Student: The target is a luciferase domain-containing protein, with this sequence: MTLHYDFELPKRTGAKPTTTPSNPHMQLDQQPKDRKLVDELIGWAFSLPDISKEYSKISVPGAQAMCMSEEKMCTHCNAFMVETEFAHFHPAPDGSMHLGLPQRDVKKVIELGWGELHPVVHKGWLPPNFIMVYAPRNEEEADEIKKIIFRSYQFAIGEISD

The starting minibinder is: SDEELLEAFYMLFAGVVGSRLSDDDHEKFGQDGYDLIVFLYENAGADDFDFDKAYDILKKYFDDDQLEEIKEEMEEEAEDNPDLRELIEELFG

The two are predicted to dock like this:
Amino acid sequence: MTLHYDFELPKRTGAKPTTTPSNPHMQLDQQPKDRKLVDELIGWAFSLPDISKEYSKISVPGAQAMCMSEEKMCTHCNAFMVETEFAHFHPAPDGSMHLGLPQRDVKKVIELGWGELHPVVHKGWLPPNFIMVYAPRNEEEADEIKKIIFRSYQFAIGEISD
Amino acid sequence: SDEELLEAFYMLFAGVVGSRLSDDDHEKFGQDGYDLIVFLYENAGADDFDFDKAYDILKKYFDDDQLEEIKEEMEEEAEDNPDLRELIEELFG
């Protein structure tokens, strides 16, 4: 029996951030002036149970990865970019992140303006369920982004599925 | 294409360098790497990676012996790609 959680997001306001069209996939504008906002979001993400903090194996140097404990990771899912890594946060000043989600949630996140597909998806190098989520501009956006990160966490631990 | 070549070069560069950075240096290098990519996009009319800036960044973290090891690993990873090997030579000049 698949659990169904309501995953509700408002539409992100304003123009889409400028991002690089290729690897490294980076957000180039619309970061908050106060890095503290992003740092607190990251701190919250690493407070989730069964998560270890590592430097990402597939992102730029300094990217902090959310790695699920091997005992808890789902075994028949597409939540992981590499090994136990299901999400990572780009170093300052970028403030964006990459993470895996179920396809229907990817569609919602992108349509509501919170993120975009990783550019290497179009090349077939990553499955289309891996996306960038844009950096928060304020605390209200950080609260919405927590929902997205938590959804990715639920996917990685097997509480939700495609 | 030249864009695809520069993408591959930067990912090779970042990967080899990242594997050799201390934990304390990872975040500092991450900021330097961001600045390098922003510079590239701000100066895209030239379509050139700033090899001098990249080399100057490397010298902040690595001594001459380590730089030689990085060069050798990058060359090994690029053994089947002569265009990448040319960019590696430009970096280490």

Tutor: Every structure and outcome here reflects a computed prediction of the interface, with no laboratory measurement behind it.

Student: The first design changes the binder's isoleucine 37 to valine and glutamate 42 to arginine, both in helix 2. Ile37 rests on target Pro24 and Met26, while Glu42 has no stable partner. What happens?

Tutor: The ranking hardly moves, so the starting binder remains the template, the best design so far. Val37 keeps both contacts, suggesting that a smaller hydrophobic group suffices, and Arg42 hydrogen-bonds to the backbone of target Leu28.

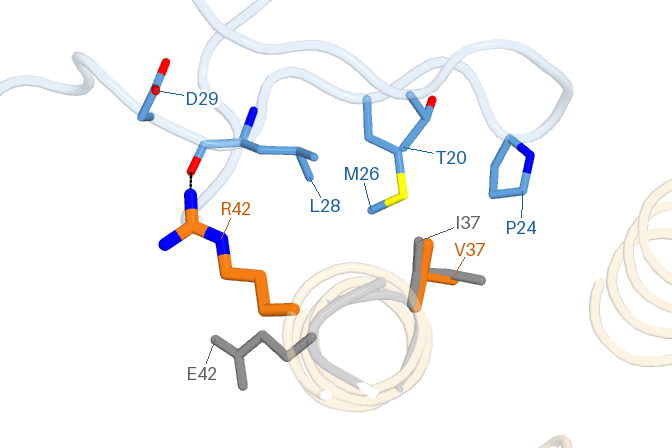
Isoleucine 37 to valine and glutamate 42 to arginine, with old side chains gray, new ones orange, and target residues including Pro24, Met26 and Leu28 blue. Each close-up shows one of several predicted models, with close polar atoms joined by dashes; some don't hold up in repeat predictions, and the text doesn't count them.

Student: What about glutamate 27 to leucine and tyrosine 41 to glutamate? In helix 2, Glu27 grazes target Gly62 and Gln64, and Tyr41 lies against target Pro21.

Tutor: This ranks worse. Leu27 makes only faint contacts, and Glu41 meets target Thr20 and Leu28 instead of Pro21. Aromatic rings pack well against proline, so losing that pairing may contribute.

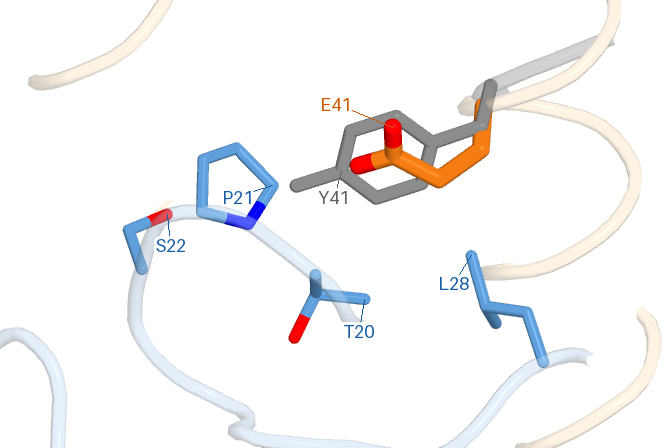
Tyrosine 41 to glutamate, near target Thr20, Pro21 and Leu28.

Student: And glutamate 27 to proline with phenylalanine 29 to isoleucine? Phe29 sits against target Pro61.

Tutor: The predicted effect is strongly negative, and the binder cannot be placed reliably. Proline may distort helix 2, or isoleucine may poorly replace the ring.

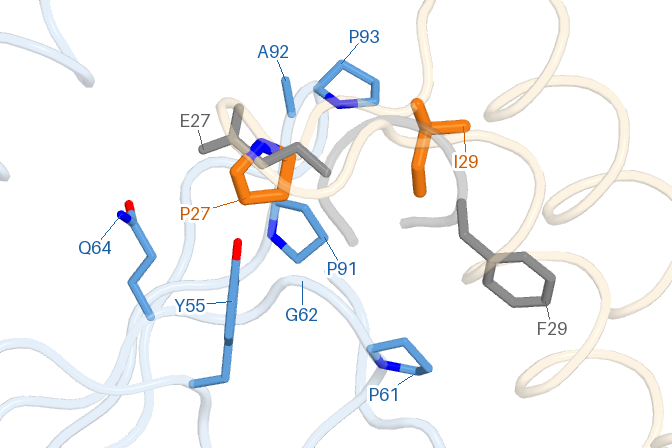
Glutamate 27 to proline and phenylalanine 29 to isoleucine, near target Pro61, Gly62 and Gln64.

Student: In helix 1, Glu3 brushes target Ser22. Glu7 contacts target Ser22 and Asn23, hydrogen-bonds to the latter's backbone, and forms a salt bridge with target Lys123. How do glutamate 3 to tryptophan and glutamate 7 to glutamine fare?

Tutor: They are predicted to diminish binding. Trp3 finds no lasting partner, and Gln7 has only a hydrogen bond to Ser22. Losing the charge pair and backbone bond probably outweighs new packing elsewhere, on target Gly62 and Leu28.

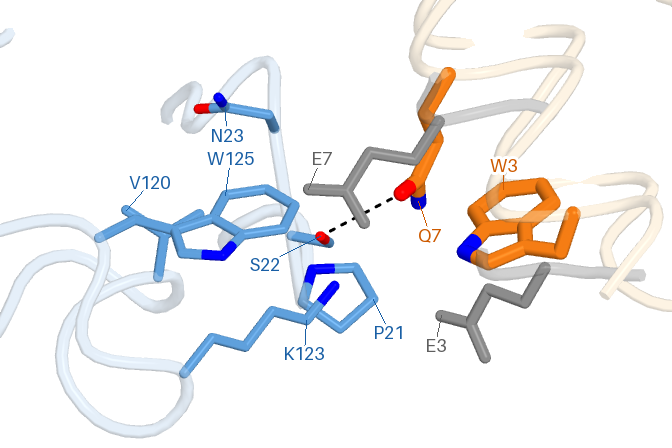
Glutamate 7 to glutamine and glutamate 3 to tryptophan, near target Ser22, Asn23 and Lys123.

Student: What of glutamate 3 to aspartate, phenylalanine 9 to leucine and aspartate 35 to glutamate? Neither Phe9 nor Asp35 consistently reaches the target.

Tutor: The predicted effect is neutral, and the template stays. None of the new residues holds a target contact, which likely explains it.

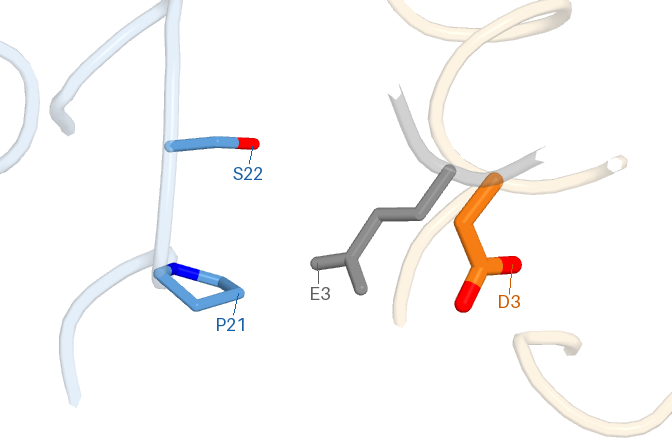
Glutamate 3 to aspartate, near target Pro21 and Ser22.

Student: Next come tyrosine 10 to glutamine and glycine 30 to methionine. Tyr10, in helix 1, leans on target Pro24, and Gly30, in helix 2, skims target Pro61 and Pro91.

Tutor: The design ranks far worse, with no dependable binding arrangement. Glutamine removes an aromatic surface, and methionine may crowd a spot where glycine lets the helix approach closely. Either could be responsible.

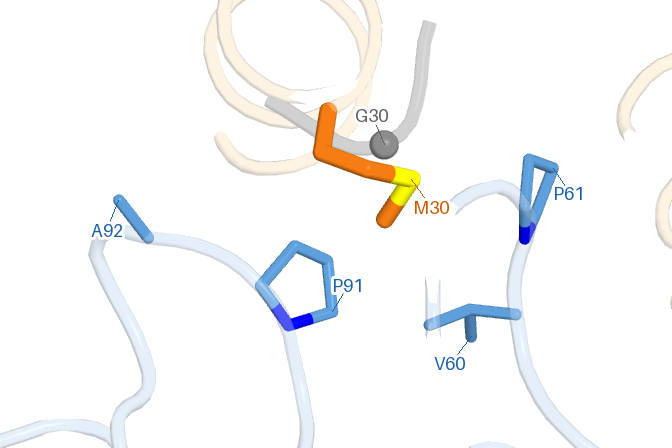
Glycine 30 to methionine, near target Pro61 and Pro91.

Student: How about histidine 26 to valine and glutamine 31 to tryptophan, in helix 2? His26 touches target Tyr55 and Pro61 and hydrogen-bonds to the target's Gly62 backbone. Binder Gln31 meets target Ala92.

Tutor: The predicted effect is negative. Val26 touches Tyr55 and Gly62, Trp31 covers target Ala92 and Pro93, and binder Tyr34 gains a hydrogen bond to the target's Leu28 backbone. However, the bond to Gly62 disappears, as does binder Asp23's backbone bond to Tyr55, and these losses may matter more.

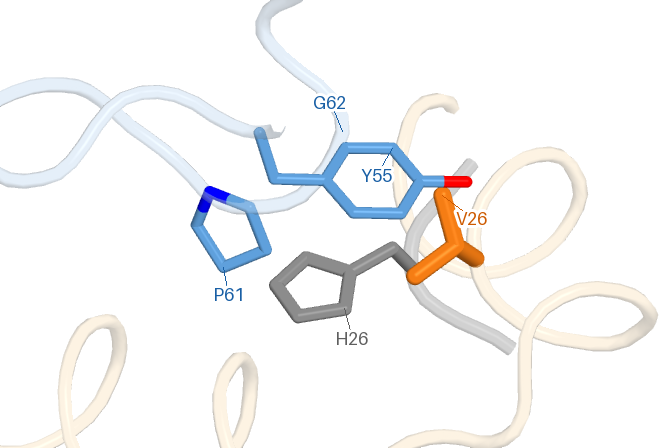
Histidine 26 to valine, near target Tyr55, Pro61 and Gly62.

Student: Consider glutamate 3 to isoleucine, glutamate 7 to glutamine and tyrosine 34 to isoleucine. From helix 2, Tyr34 nestles against target Met26, Pro93 and Asp94, hydrogen-bonding to the target's Gln31 and Gln27 backbone.

Tutor: This is predicted to diminish binding sharply, and no credible complex emerges. Isoleucine lacks tyrosine's reach and hydroxyl, which plausibly compounds the loss of Glu7's charge.

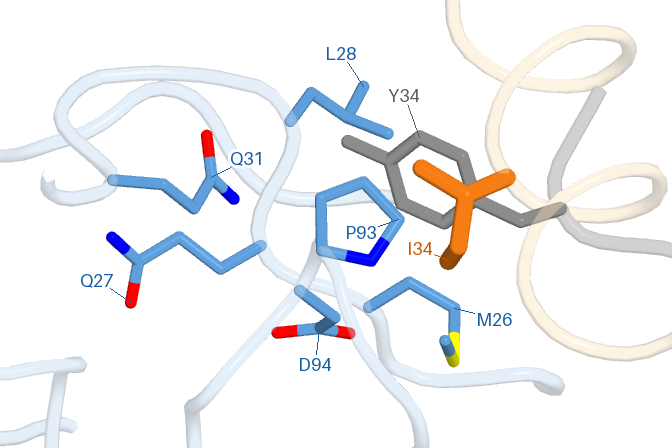
Tyrosine 34 to isoleucine, near target Met26, Gln27, Gln31 and Pro93.

Student: What about glutamate 4 to aspartate with glutamate 42 to arginine? Glu4, in helix 1, only just reaches target Lys123, and Glu42 has no regular contact.

Tutor: This ranks better and becomes the template. Asp4 forms a salt bridge with Lys123, while Arg42 grazes target Leu28. The shorter acid may position its charge better, although neither substitution appears alone.

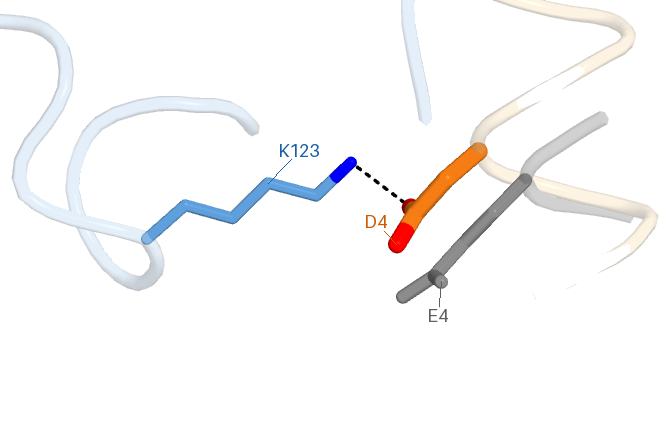
Glutamate 4 to aspartate, near target Lys123.

Student: Now take tyrosine 10 to tryptophan, aspartate 23 to glutamate and glycine 30 to serine. Here Tyr10 rests on target Pro24, Asp23 brushes target Tyr55, and Gly30 skims target Pro61, Pro91 and Ala92.

Tutor: It ranks worse. Trp10 and Glu23 keep the same partners, Ser30 presses on Pro91, and binder Glu7 gains target Trp125. These contacts do not explain the decline.

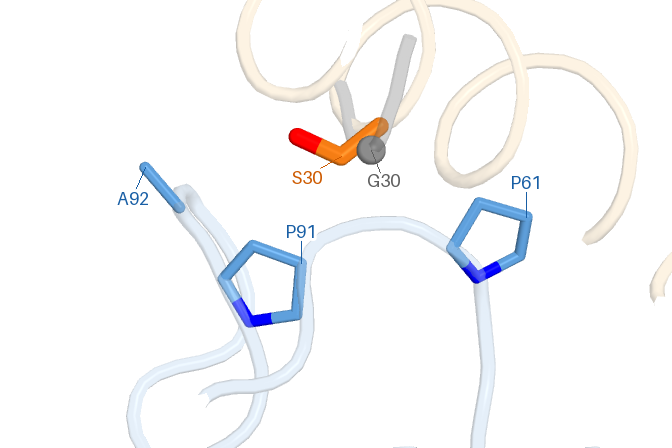
Glycine 30 to serine, near target Pro61, Pro91 and Ala92.

Student: And glutamate 7 to glutamine, valine 38 to threonine and tyrosine 41 to proline? Glu7 bonds to target Asn23 and Lys123, and Val38 lightly touches target Leu28. Tyr41 now covers target Thr20 and Pro21 and hydrogen-bonds to target Ser22.

Tutor: The predicted effect is strongly negative, despite added packing on target Leu28 and Val60. Gln7 bonds to Ser22 and still touches Asn23, but loses the salt bridge. Pro41 keeps the packing without the hydrogen bond. The lost charge and a proline-strained helix are both plausible causes.

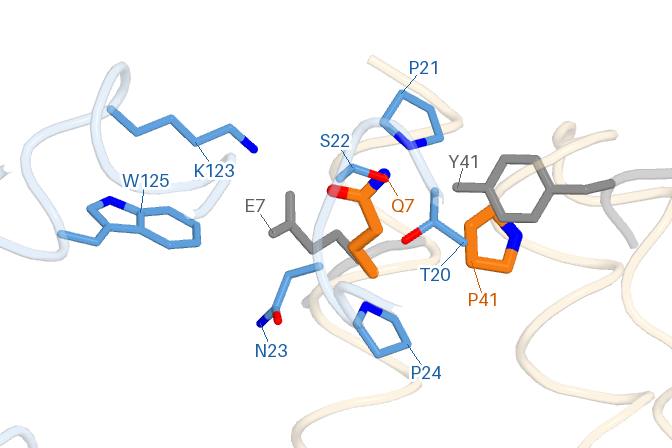
Glutamate 7 to glutamine and tyrosine 41 to proline, near target Pro21, Ser22, Asn23 and Lys123.

Student: What follows from tyrosine 10 to tryptophan, tyrosine 34 to methionine and tyrosine 41 to phenylalanine? Their target partners include Pro24, Pro93 and Pro21, respectively.

Tutor: A far worse ranking follows, with the binder's placement uncertain. Positions 34 and 41 both lose hydrogen-bonding hydroxyls, which may be costly, though the bulkier Trp10 could also interfere.

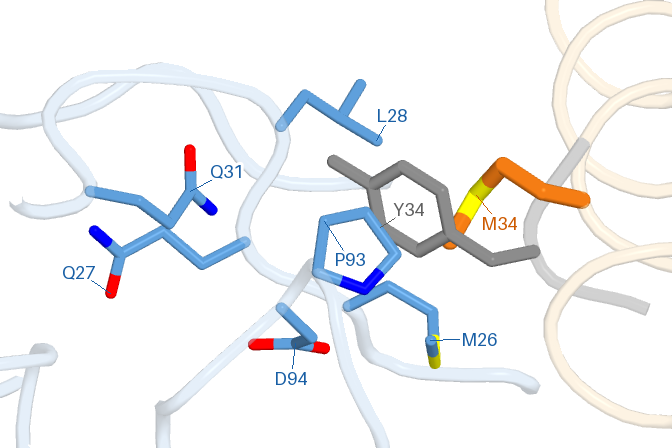
Tyrosine 34 to methionine, near target Met26, Gln27, Gln31 and Pro93.

Student: How about aspartate 4 to tryptophan and isoleucine 37 to threonine? Asp4 pairs with target Lys123, and Ile37 with target Pro24 and Met26.

Tutor: Together they are predicted to diminish binding greatly. Trp4 lies against target Lys123 and Trp125 without a salt bridge, Thr37 keeps isoleucine's partners, and binder Tyr34 loses its bond to target Gln31. Both the missing charge and a polar hydroxyl on a hydrophobic patch could hurt.

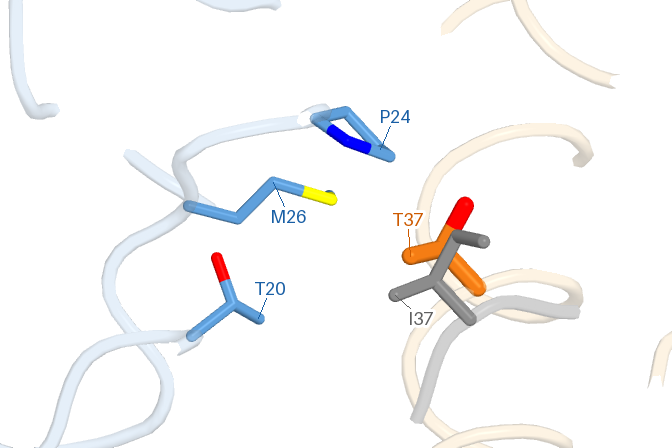
Isoleucine 37 to threonine, near target Pro24 and Met26.

Student: Next are glutamate 7 to glutamine, alanine 14 to tryptophan and histidine 26 to tryptophan. Glu7 holds target Asn23 and Lys123, Ala14 in helix 1 meets target Pro61, and His26 meets target Tyr55.

Tutor: This ranks much worse and yields no trustworthy arrangement. Two large rings may not fit, and the Glu7 salt bridge is again impossible.

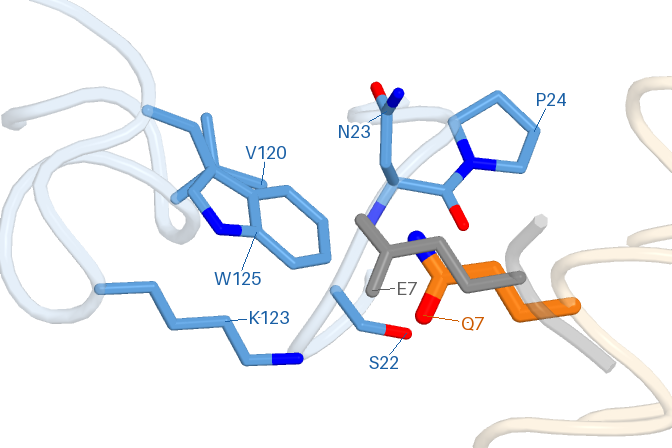
Glutamate 7 to glutamine, near target Asn23 and Lys123.

Student: What of histidine 26 to glutamate, isoleucine 37 to valine and glutamate 86 to aspartate? His26 and Ile37 have those same partners, while Glu86, in helix 5, has no lasting target contact.

Tutor: The ranking is essentially level, so the template stays. Glu26 touches target Tyr55 and Pro61, binder Asp23 settles against Tyr55, and Val37 retains target Pro24 and Met26. Preserved packing probably explains the tolerance.

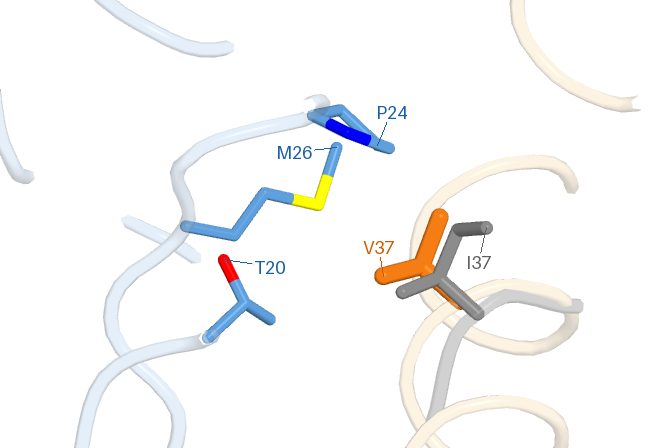
Isoleucine 37 to valine, near target Pro24 and Met26.

Student: And glycine 30 to glutamine with arginine 42 to leucine? Gly30 lies just within reach of target Pro61, Pro91 and Ala92, and Arg42 brushes target Leu28.

Tutor: The predicted effect is severely negative, leaving no reliable contacts to inspect. Every design that enlarges position 30 has lost ground, suggesting limited room, though each carries other substitutions.

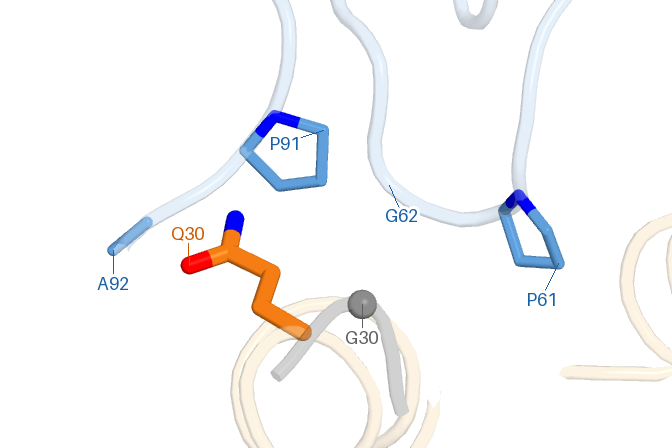
Glycine 30 to glutamine, near target Pro61, Pro91 and Ala92.

Student: How do histidine 26 to glutamate, glycine 33 to leucine and isoleucine 37 to valine fare? Unlike His26 and Ile37, Gly33 in helix 2 has no stable target partner.

Tutor: They are predicted to boost binding, and all enter the template. Leu33 reaches target Met26 and Val60, Val37 keeps its contacts, and Glu26 only skims the target as binder Asp23 settles on target Tyr55. The other two substitutions appeared in a neutral design, so leucine filling a hydrophobic gap is the likeliest cause.

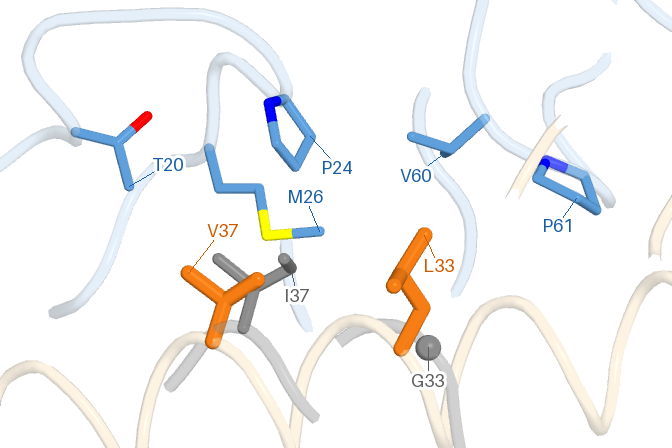
Isoleucine 37 to valine and glycine 33 to leucine, near target Pro24, Met26 and Val60.

Student: What about glutamate 3 to aspartate and valine 38 to alanine? Glu3 now has no consistent contact, and Val38 grazes target Leu28.

Tutor: The predicted effect is positive, and both are kept. Asp3 still lacks a partner and Ala38 still grazes Leu28, so the contacts leave this gain unexplained.

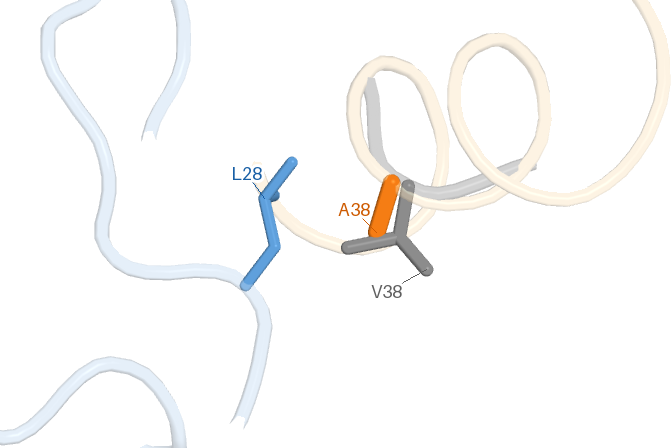
Valine 38 to alanine, near target Leu28.

Student: Which design is best overall?

Tutor: That one, which ranks far better than the start and has a confidently predicted interface. It carries Asp3, Asp4, Glu26, Leu33, Val37, Ala38 and Arg42: SDDDLLEAFYMLFAGVVGSRLSDDDEEKFGQDLYDLVAFLYRNAGADDFDFDKAYDILKKYFDDDQLEEIKEEMEEEAEDNPDLRELIEELFG

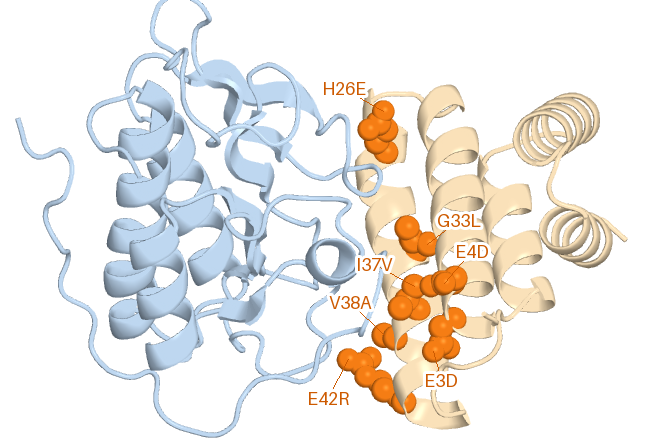
The final complex, with the target pale blue, the binder pale orange, and side chains that differ from the start as orange spheres.

Student: So what does this target want from a binder?

Tutor: The predictions favor two helices laid against its proline-rich loops. On helix 1, they favor the acids Asp4 and Glu7 facing target Lys123, with Tyr10 and Met11 covering target Pro24.

On helix 2, they favor Tyr34 for both packing and hydrogen bonds, and aromatic rings at 29 and 41 against target Pro61 and Pro21. Hydrophobic side chains suit the surface around target Pro24, Met26 and Val60: leucine at 33, and valine or isoleucine at 37. Position 26 accepts histidine or glutamate, and Arg42 can reach the target's Leu28 backbone.

They disfavor designs that neutralize Asp4 or Glu7, replace the interface tyrosines, enlarge Gly30, make position 37 polar or put proline in helix 2. Those substitutions always come with others, so each warning is an inference.